The target is an archaeal DUF5050 domain-containing protein: MGEKLEELDIEKESGWLYYAKNVDGTLSVFRSKMNRGGGKMDNPEREEIKSTDLKPDYSKYIYYVDGDGDIARAERKNA

Starting antibody Fv (each chain numbered sequentially and prefixed H: or L:, with target residues unprefixed): VH: QVQLQESGPGLVKPSQTLSLTCSFSGFSSPASRMSFGWIRQPSGKGLEWLAYILGKGRTYYNPSLKSRLTISKDTSKNQVSLKITSVTAADTAVYFCARVPNRGFAYWGQGTLVTVSS VL: DIQMTQSTSSLSASVGDRVTITCRASQRIRKHLAWYQQKPGKAVKLLIYYASSLQSGVPSRFSGSGSGTDYTLTISSLQQEDFATYFCQQYNYGSYTFGQGTKLEIK

This is the structural model for those sequences.
Amino acid sequence: MGEKLEELDIEKESGWLYYAKNVDGTLSVFRSKMNRGGGKMDNPEREEIKSTDLKPDYSKYIYYVDGDGDIARAERKNA
Amino acid sequence: QVQLQESGPGLVKPSQTLSLTCSFSGFSSPASRMSFGWIRQPSGKGLEWLAYILGKGRTYYNPSLKSRLTISKDTSKNQVSLKITSVTAADTAVYFCARVPNRGFAYWGQGTLVTVSS
Amino acid sequence: DIQMTQSTSSLSASVGDRVTITCRASQRIRKHLAWYQQKPGKAVKLLIYYASSLQSGVPSRFSGSGSGTDYTLTISSLQQEDFATYFCQQYNYGSYTFGQGTKLEIK
Repeated sequence: MGEKLEELDIEKESGWLYYAKNVDGTLSVFRSKMNRGGGKMDNPEREEIKSTDLKPDYSKYIYYVDGDGDIARAERKNA
Repeated sequence: QVQLQESGPGLVKPSQTLSLTCSFSGFSSPASRMSFGWIRQPSGKGLEWLAYILGKGRTYYNPSLKSRLTISKDTSKNQVSLKITSVTAADTAVYFCARVPNRGFAYWGQGTLVTVSS
Repeated sequence: DIQMTQSTSSLSASVGDRVTITCRASQRIRKHLAWYQQKPGKAVKLLIYYASSLQSGVPSRFSGSGSGTDYTLTISSLQQEDFATYFCQQYNYGSYTFGQGTKLEIK
């Protein structure tokens, strides 16, 4: 399914969503508070918590933080 | 309620191996997913990082001391251990264990003094 | 190996002062920078992580800033309980190193 790119071993804390995002050409890990009410959250409580040297290729892959707290990727499905 | 407690020999003779244990409790995460480090502080001096171990067991060591250090984690006993071989008086310090949840050392023990003396 | 330098070993200040402590890395650390407070007989306390993120339970008078190689800890209005030694620490991937500390003393 996915391919593990780098072991970061991020310990996910309850109530936070963890995701990978491009920052100036390389991937970083961010977290934001979950919306328990199901609606949009106006709270800007996003925080960058880890940066890497990994350069994404979004034409081929999606990138995420997996259940182990590591950065991983999966191939994009063809449109 | 998160607790880290170092345990050590107090006194060690030169050339022997120093063994330290850190017991941890009060965490909601499984021990197999927790990362820990060891830091020391000689009297009147700064903090020196020694080693850390990631939740899945990958280890990192201070390069200046790497040949003498071994860090390990026993998840069944909720313990993290550090061994330092061939100790000298320069290894006399307060030794701290700390938990590393990807944002520096978030939780520290109180430290245990180890003296290397004849 | 990344060296961390705190150019000031001690600093005198009065309650109510704005205090700034600086820390310089020998190479870029990508904001993987933490600040700690140490008092005699007390556990070391994390104040700031990722250069500017405030640890839970730390008073808002503490703030961090910086990028690249230059980082600062600021206490906006010094309180009696803030007299302590402050360490910076890089935790960039693969290694961890501390600055030598800055002792904040009562003037």

Every structure, and every gain or loss in binding, is a computational estimate rather than a measurement.

## Variant 1: CDR-H1 and CDR-H3

As far as binding the target goes, H:S29R/H:G104R is predicted to be strongly beneficial. H:S29 only hydrogen-bonds to E11, whereas the arginine lies against it, forms a salt bridge and reaches the K12 backbone. H:R104 adds a salt bridge to E47 where glycine had no lasting contact, though it sits near the like-charged R31. Charge pairing probably drives the gain, but the pose also shifts, and neither substitution can be credited alone. This variant becomes the incumbent.

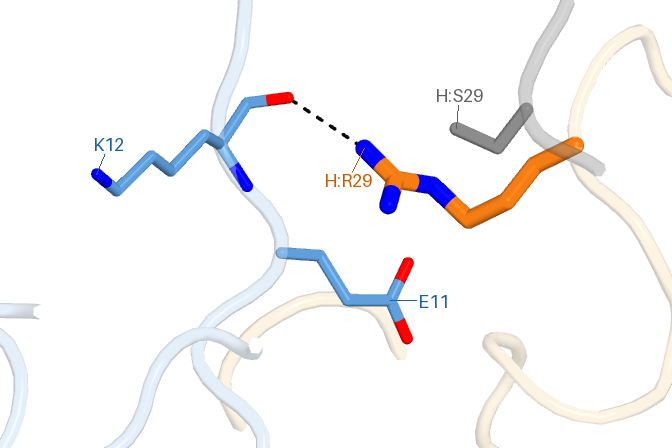
H:S29R beside E11 and K12, with the old side chain gray, the new one orange and target residues blue. In every panel, a dashed line is a polar contact in that particular model; the description keeps to bonds found in a majority of the models.

## Variant 2: CDR-L2

Taken on its own, L:Y50G appears to disfavor modelled binding. The tyrosine rests against E47 and E48 and hydrogen-bonds to the E48 backbone. Glycine only grazes E47, presumably leaving this strand poorly covered. The incumbent stays.

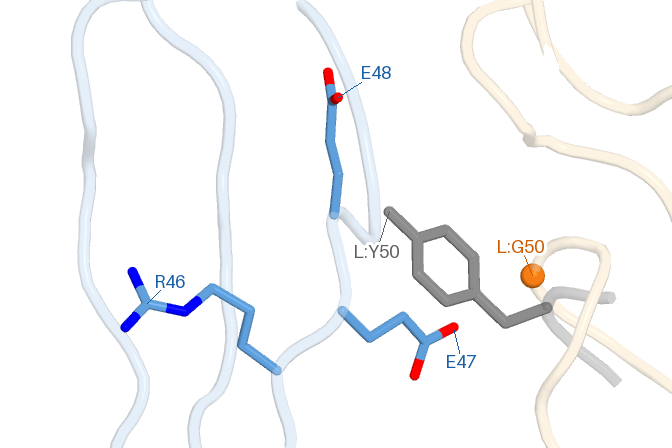
L:Y50G beside target residues R46, E47 and E48.

## Variant 3: CDR-L2

L:Y50Q: predicted binding deteriorates versus the incumbent. Glutamine keeps the hydrogen bond to the E48 backbone but loses the ring's packing, and the H:R104 salt bridge to E47 also goes. The hydrogen bond alone seems insufficient, so tyrosine is retained.

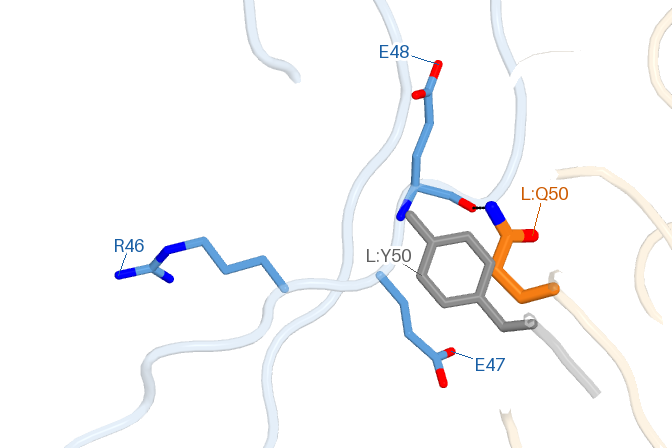
L:Y50Q with target residues R46, E47 and E48.

## Variant 4: CDR-H1

For target binding, H:R33Y/H:M34H is computed to be strongly detrimental. H:R33 pairs with D68 and bonds to the G67 backbone, while tyrosine does neither and merely brushes E11. Position H:34 is marginal with either side chain, and nearby H:R29 loses its hold on E11. The lost salt bridges are the likely cause, although histidine could also disturb the loop. Neither substitution is kept.

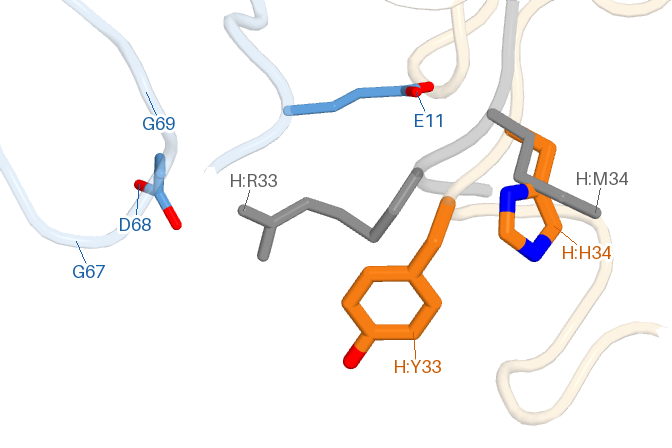
H:R33Y/H:M34H with target residues E11, G67, D68 and G69.

## Variant 5: CDR-H2

By itself, H:K56N is expected to disfavor binding. Asparagine still sits against D9 and keeps the main-chain hydrogen bond to it, but cannot replace lysine's salt bridges to D9 and D70. Those apparently outweigh any repulsion from nearby K4, and the lysine stays.

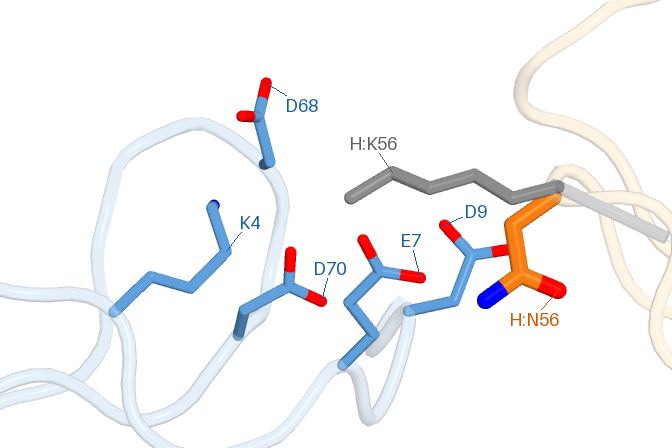
H:K56N among target residues K4, E7, D9, D68 and D70.

## Variant 6: CDR-H1 and CDR-H2

H:R29S/H:K56F: computed binding deteriorates sharply versus the incumbent. Serine gives up the contacts with E11 and K12, while phenylalanine abandons D9 and D70 and only skims D68. The pose shifts too. Removing positive charges from this acidic patch plausibly explains the drop, and the pair is discarded.

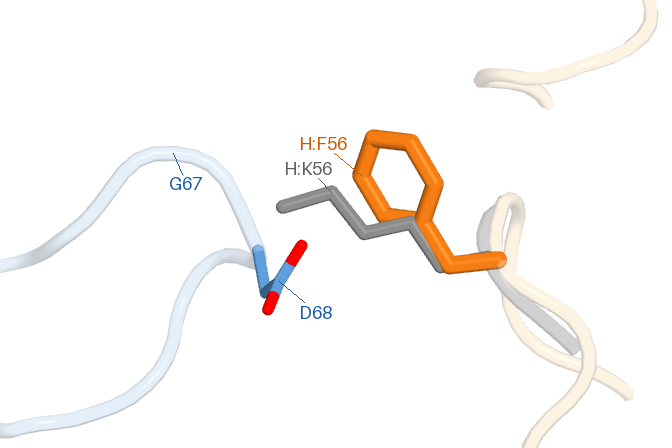
H:K56F near G67 and D68, with the old binder overlaid on the new pose.

## Variant 7: CDR-H3 and CDR-L1

As far as binding goes, H:R103K/L:R30S is predicted to be highly detrimental. In the incumbent, H:R103 bonds to the I49 backbone and lies along K50, and L:R30 pairs with E48. The variant cannot be placed reliably on the target, so there are no new contacts to interpret. The incumbent stands.

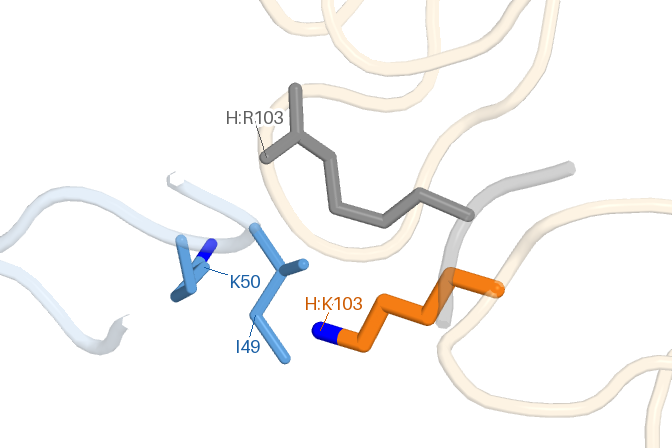
H:R103K with target residues I49 and K50.

## Variant 8: CDR-H3

Taken on its own, H:R103Y appears to favor modelled binding. Tyrosine preserves the packing against K50 and hydrogen-bonds to the backbone of L8 instead of I49. Elsewhere, H:R58 gains a salt bridge to E6 and a bond to the E7 backbone, and H:K56 is no longer close to K4. A broad, uncharged ring may suit the neighborhood of K50 better than another cation. H:Y103 joins the incumbent.

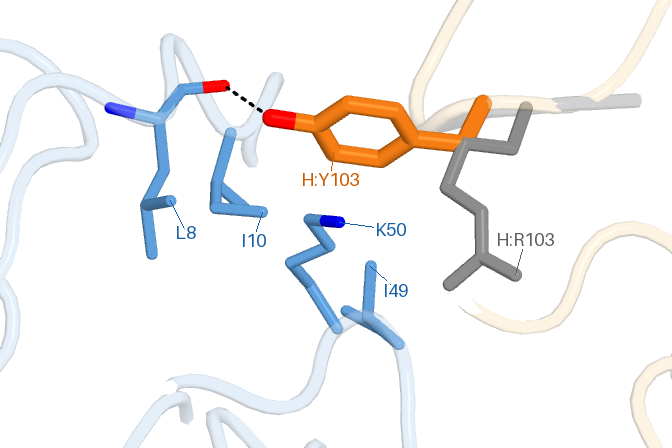
H:R103Y among target residues L8, I10, I49 and K50.

## Variant 9: CDR-H2 and CDR-H3

H:G55H/H:N102Y: predicted binding deteriorates versus the incumbent. Where glycine offered a main-chain hydrogen bond to D9, histidine bonds to the D9 backbone and leans on D9 and E11. H:Y102 keeps asparagine's contacts with E11 and I49 and adds I10, Y18 and R31. These richer contacts do not explain the decline. The extra bulk may displace neighbors, since H:R29 loses packing with E11 and H:K56 with E7. Neither substitution carries forward.

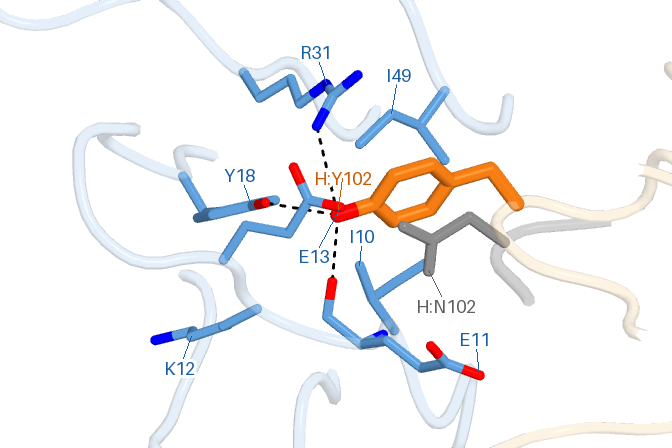
H:N102Y amid target residues including I10, E11, Y18, R31 and I49.

## Variant 10: CDR-L3

In terms of target binding, L:Y91K/L:Y93N is computed to be beneficial. L:Y91 hardly reaches E47, whereas lysine donates a hydrogen bond to the I49 backbone. L:N93 trades tyrosine's packing against S51 for glancing contacts, and L:H32 moves its hydrogen bond from the backbone of E48 to its side chain. The lysine's new bond is a plausible contributor, but it is not tested alone. Both substitutions enter the incumbent.

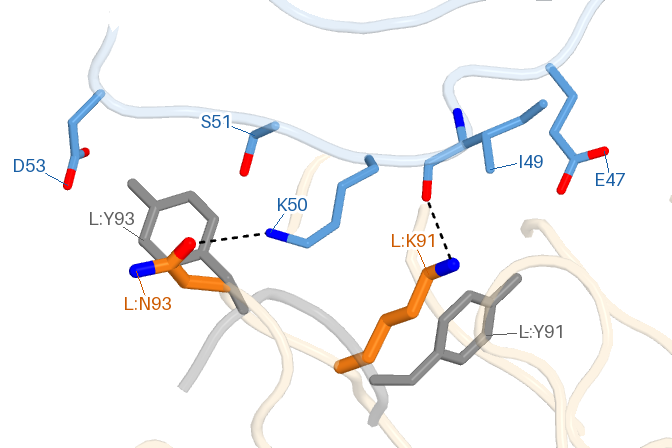
L:Y91K/L:Y93N with target residues E47, I49, K50, S51 and D53.

## Variant 11: CDR-L2 and CDR-L3

Taken as a pair, L:Y50N/L:N93S appears to disfavor modelled binding. Asparagine loses the ring's coverage of R46, E47 and E48, along with the backbone hydrogen bond. L:S93 gives up contacts that were already faint. Given the glycine and glutamine results, losing L:Y50 is the likelier cause. The incumbent is unchanged.

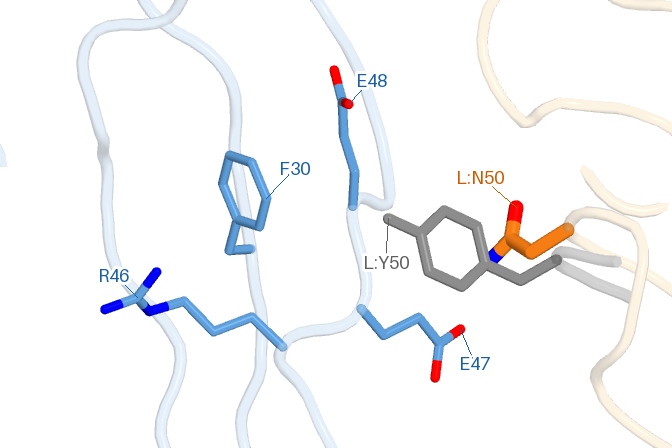
L:Y50N near target residues F30, R46, E47 and E48.

## Variant 12: CDR-H3 and CDR-L3

H:N102G/L:G94A: predicted binding falls far below the incumbent's. H:N102 fits against E11 and I49 and bonds to the E11 backbone. Glycine instead pairs its main chain with those of L8 and D9, in a different pose, while L:A94 loses a faint contact with K50. Adding or removing glycine can reshape a loop, so either substitution could be responsible. Both are dropped.

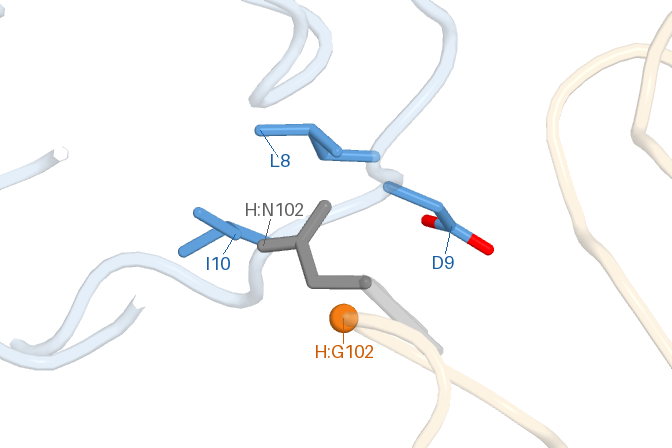
H:N102G near L8, D9 and I10, with the old binder overlaid on the new pose.

## Variant 13: CDR-H2

As far as binding goes, H:L54K/H:G55Y is expected to be strongly detrimental. Leucine nestles against L8 and D9, whereas lysine keeps only the D9 packing and bonds to the E7 and L8 backbones. Tyrosine replaces a barely engaged glycine and reaches D9, E11 and the D68 backbone. Meanwhile H:R33 loses its D68 salt bridge, and H:R29 and H:K56 lose packing as in variant 9, again suggesting crowding. The incumbent holds.

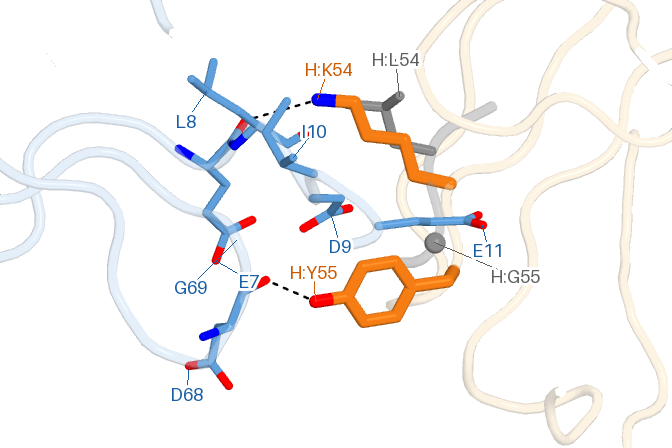
H:L54K/H:G55Y with target residues E7 through E11, D68 and G69.

## Variant 14: CDR-H3 and CDR-L1

Taken together, H:Y103R/L:R30N appears to disfavor computed binding. Arginine makes the same L8 and K50 contacts as tyrosine here, so the L8 hydrogen bond alone cannot explain tyrosine's earlier advantage. L:N30 loses the E48 salt bridge and the packing against V23, and the salt bridges from H:R33 and H:R58 also disappear. Both substitutions may contribute, and neither is adopted.

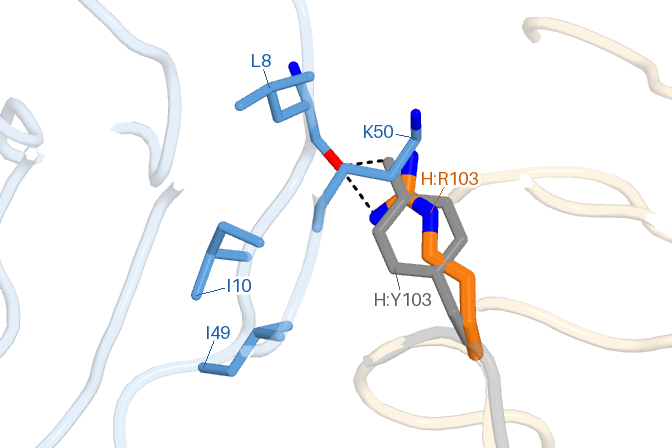
H:Y103R among target residues L8, I10, I49 and K50.

## Variant 15: CDR-H3

H:Y103Q: predicted binding deteriorates versus the incumbent. Glutamine still lies against K50, but the L8 backbone bond is lost, as is the H:R104 salt bridge to E47. Being uncharged is apparently not enough, and the ring's shape and reach probably matter too. Tyrosine stays.

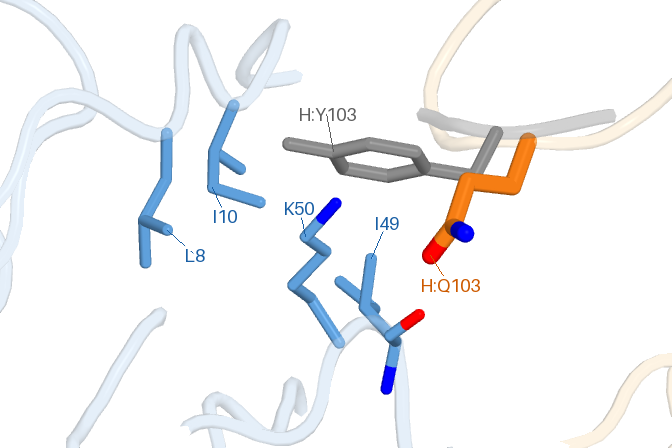
H:Y103Q with target residues L8, I10, I49 and K50.

## What the predictions favor

The best design is variant 10, which carries H:S29R/H:R103Y/H:G104R/L:Y91K/L:Y93N. Its interface is confidently modelled, and it is predicted to bind far better than the start.

Its sequence: VH: QVQLQESGPGLVKPSQTLSLTCSFSGFSRPASRMSFGWIRQPSGKGLEWLAYILGKGRTYYNPSLKSRLTISKDTSKNQVSLKITSVTAADTAVYFCARVPNYRFAYWGQGTLVTVSS VL: DIQMTQSTSSLSASVGDRVTITCRASQRIRKHLAWYQQKPGKAVKLLIYYASSLQSGVPSRFSGSGSGTDYTLTISSLQQEDFATYFCQQKNNGSYTFGQGTKLEIK

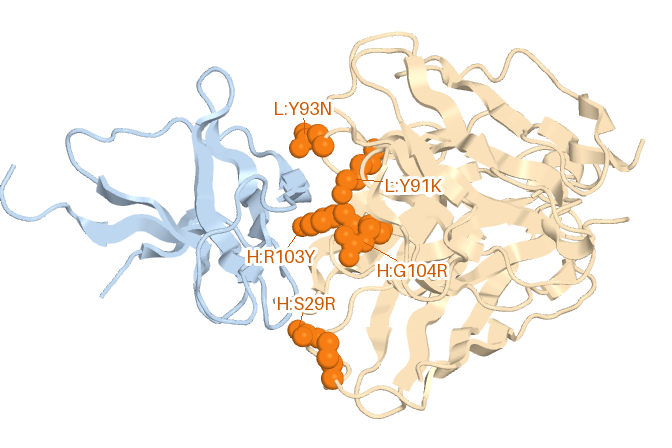
The final complex, with the target pale blue, the binder pale orange and side chains that differ from the start as orange spheres.

The predictions favor long, positively charged side chains facing the target's carboxylates. H:R29 and H:R99 pair with E11, H:R33 with D68, H:K56 with D9 and D70, H:R58 with E6, H:R104 with E47, and L:R30 with E48.

Along the R46 to K50 strand, they also favor aromatic packing, with tyrosine preferred over every alternative tried at L:50 and H:103. L:H32 and the framework residue L:Y49 add contacts on this strand, and L:K91, introduced together with L:N93, bonds to its backbone.

Beside the L8 to E11 loop, the modelled preference is to keep H:L54, H:G55 and H:N102, although these are only varied in pairs. Avoid neutralizing the salt-bridging residues, shrinking L:Y50 or H:Y103, or adding bulk around H:55, where new contacts seem to come at the expense of existing ones.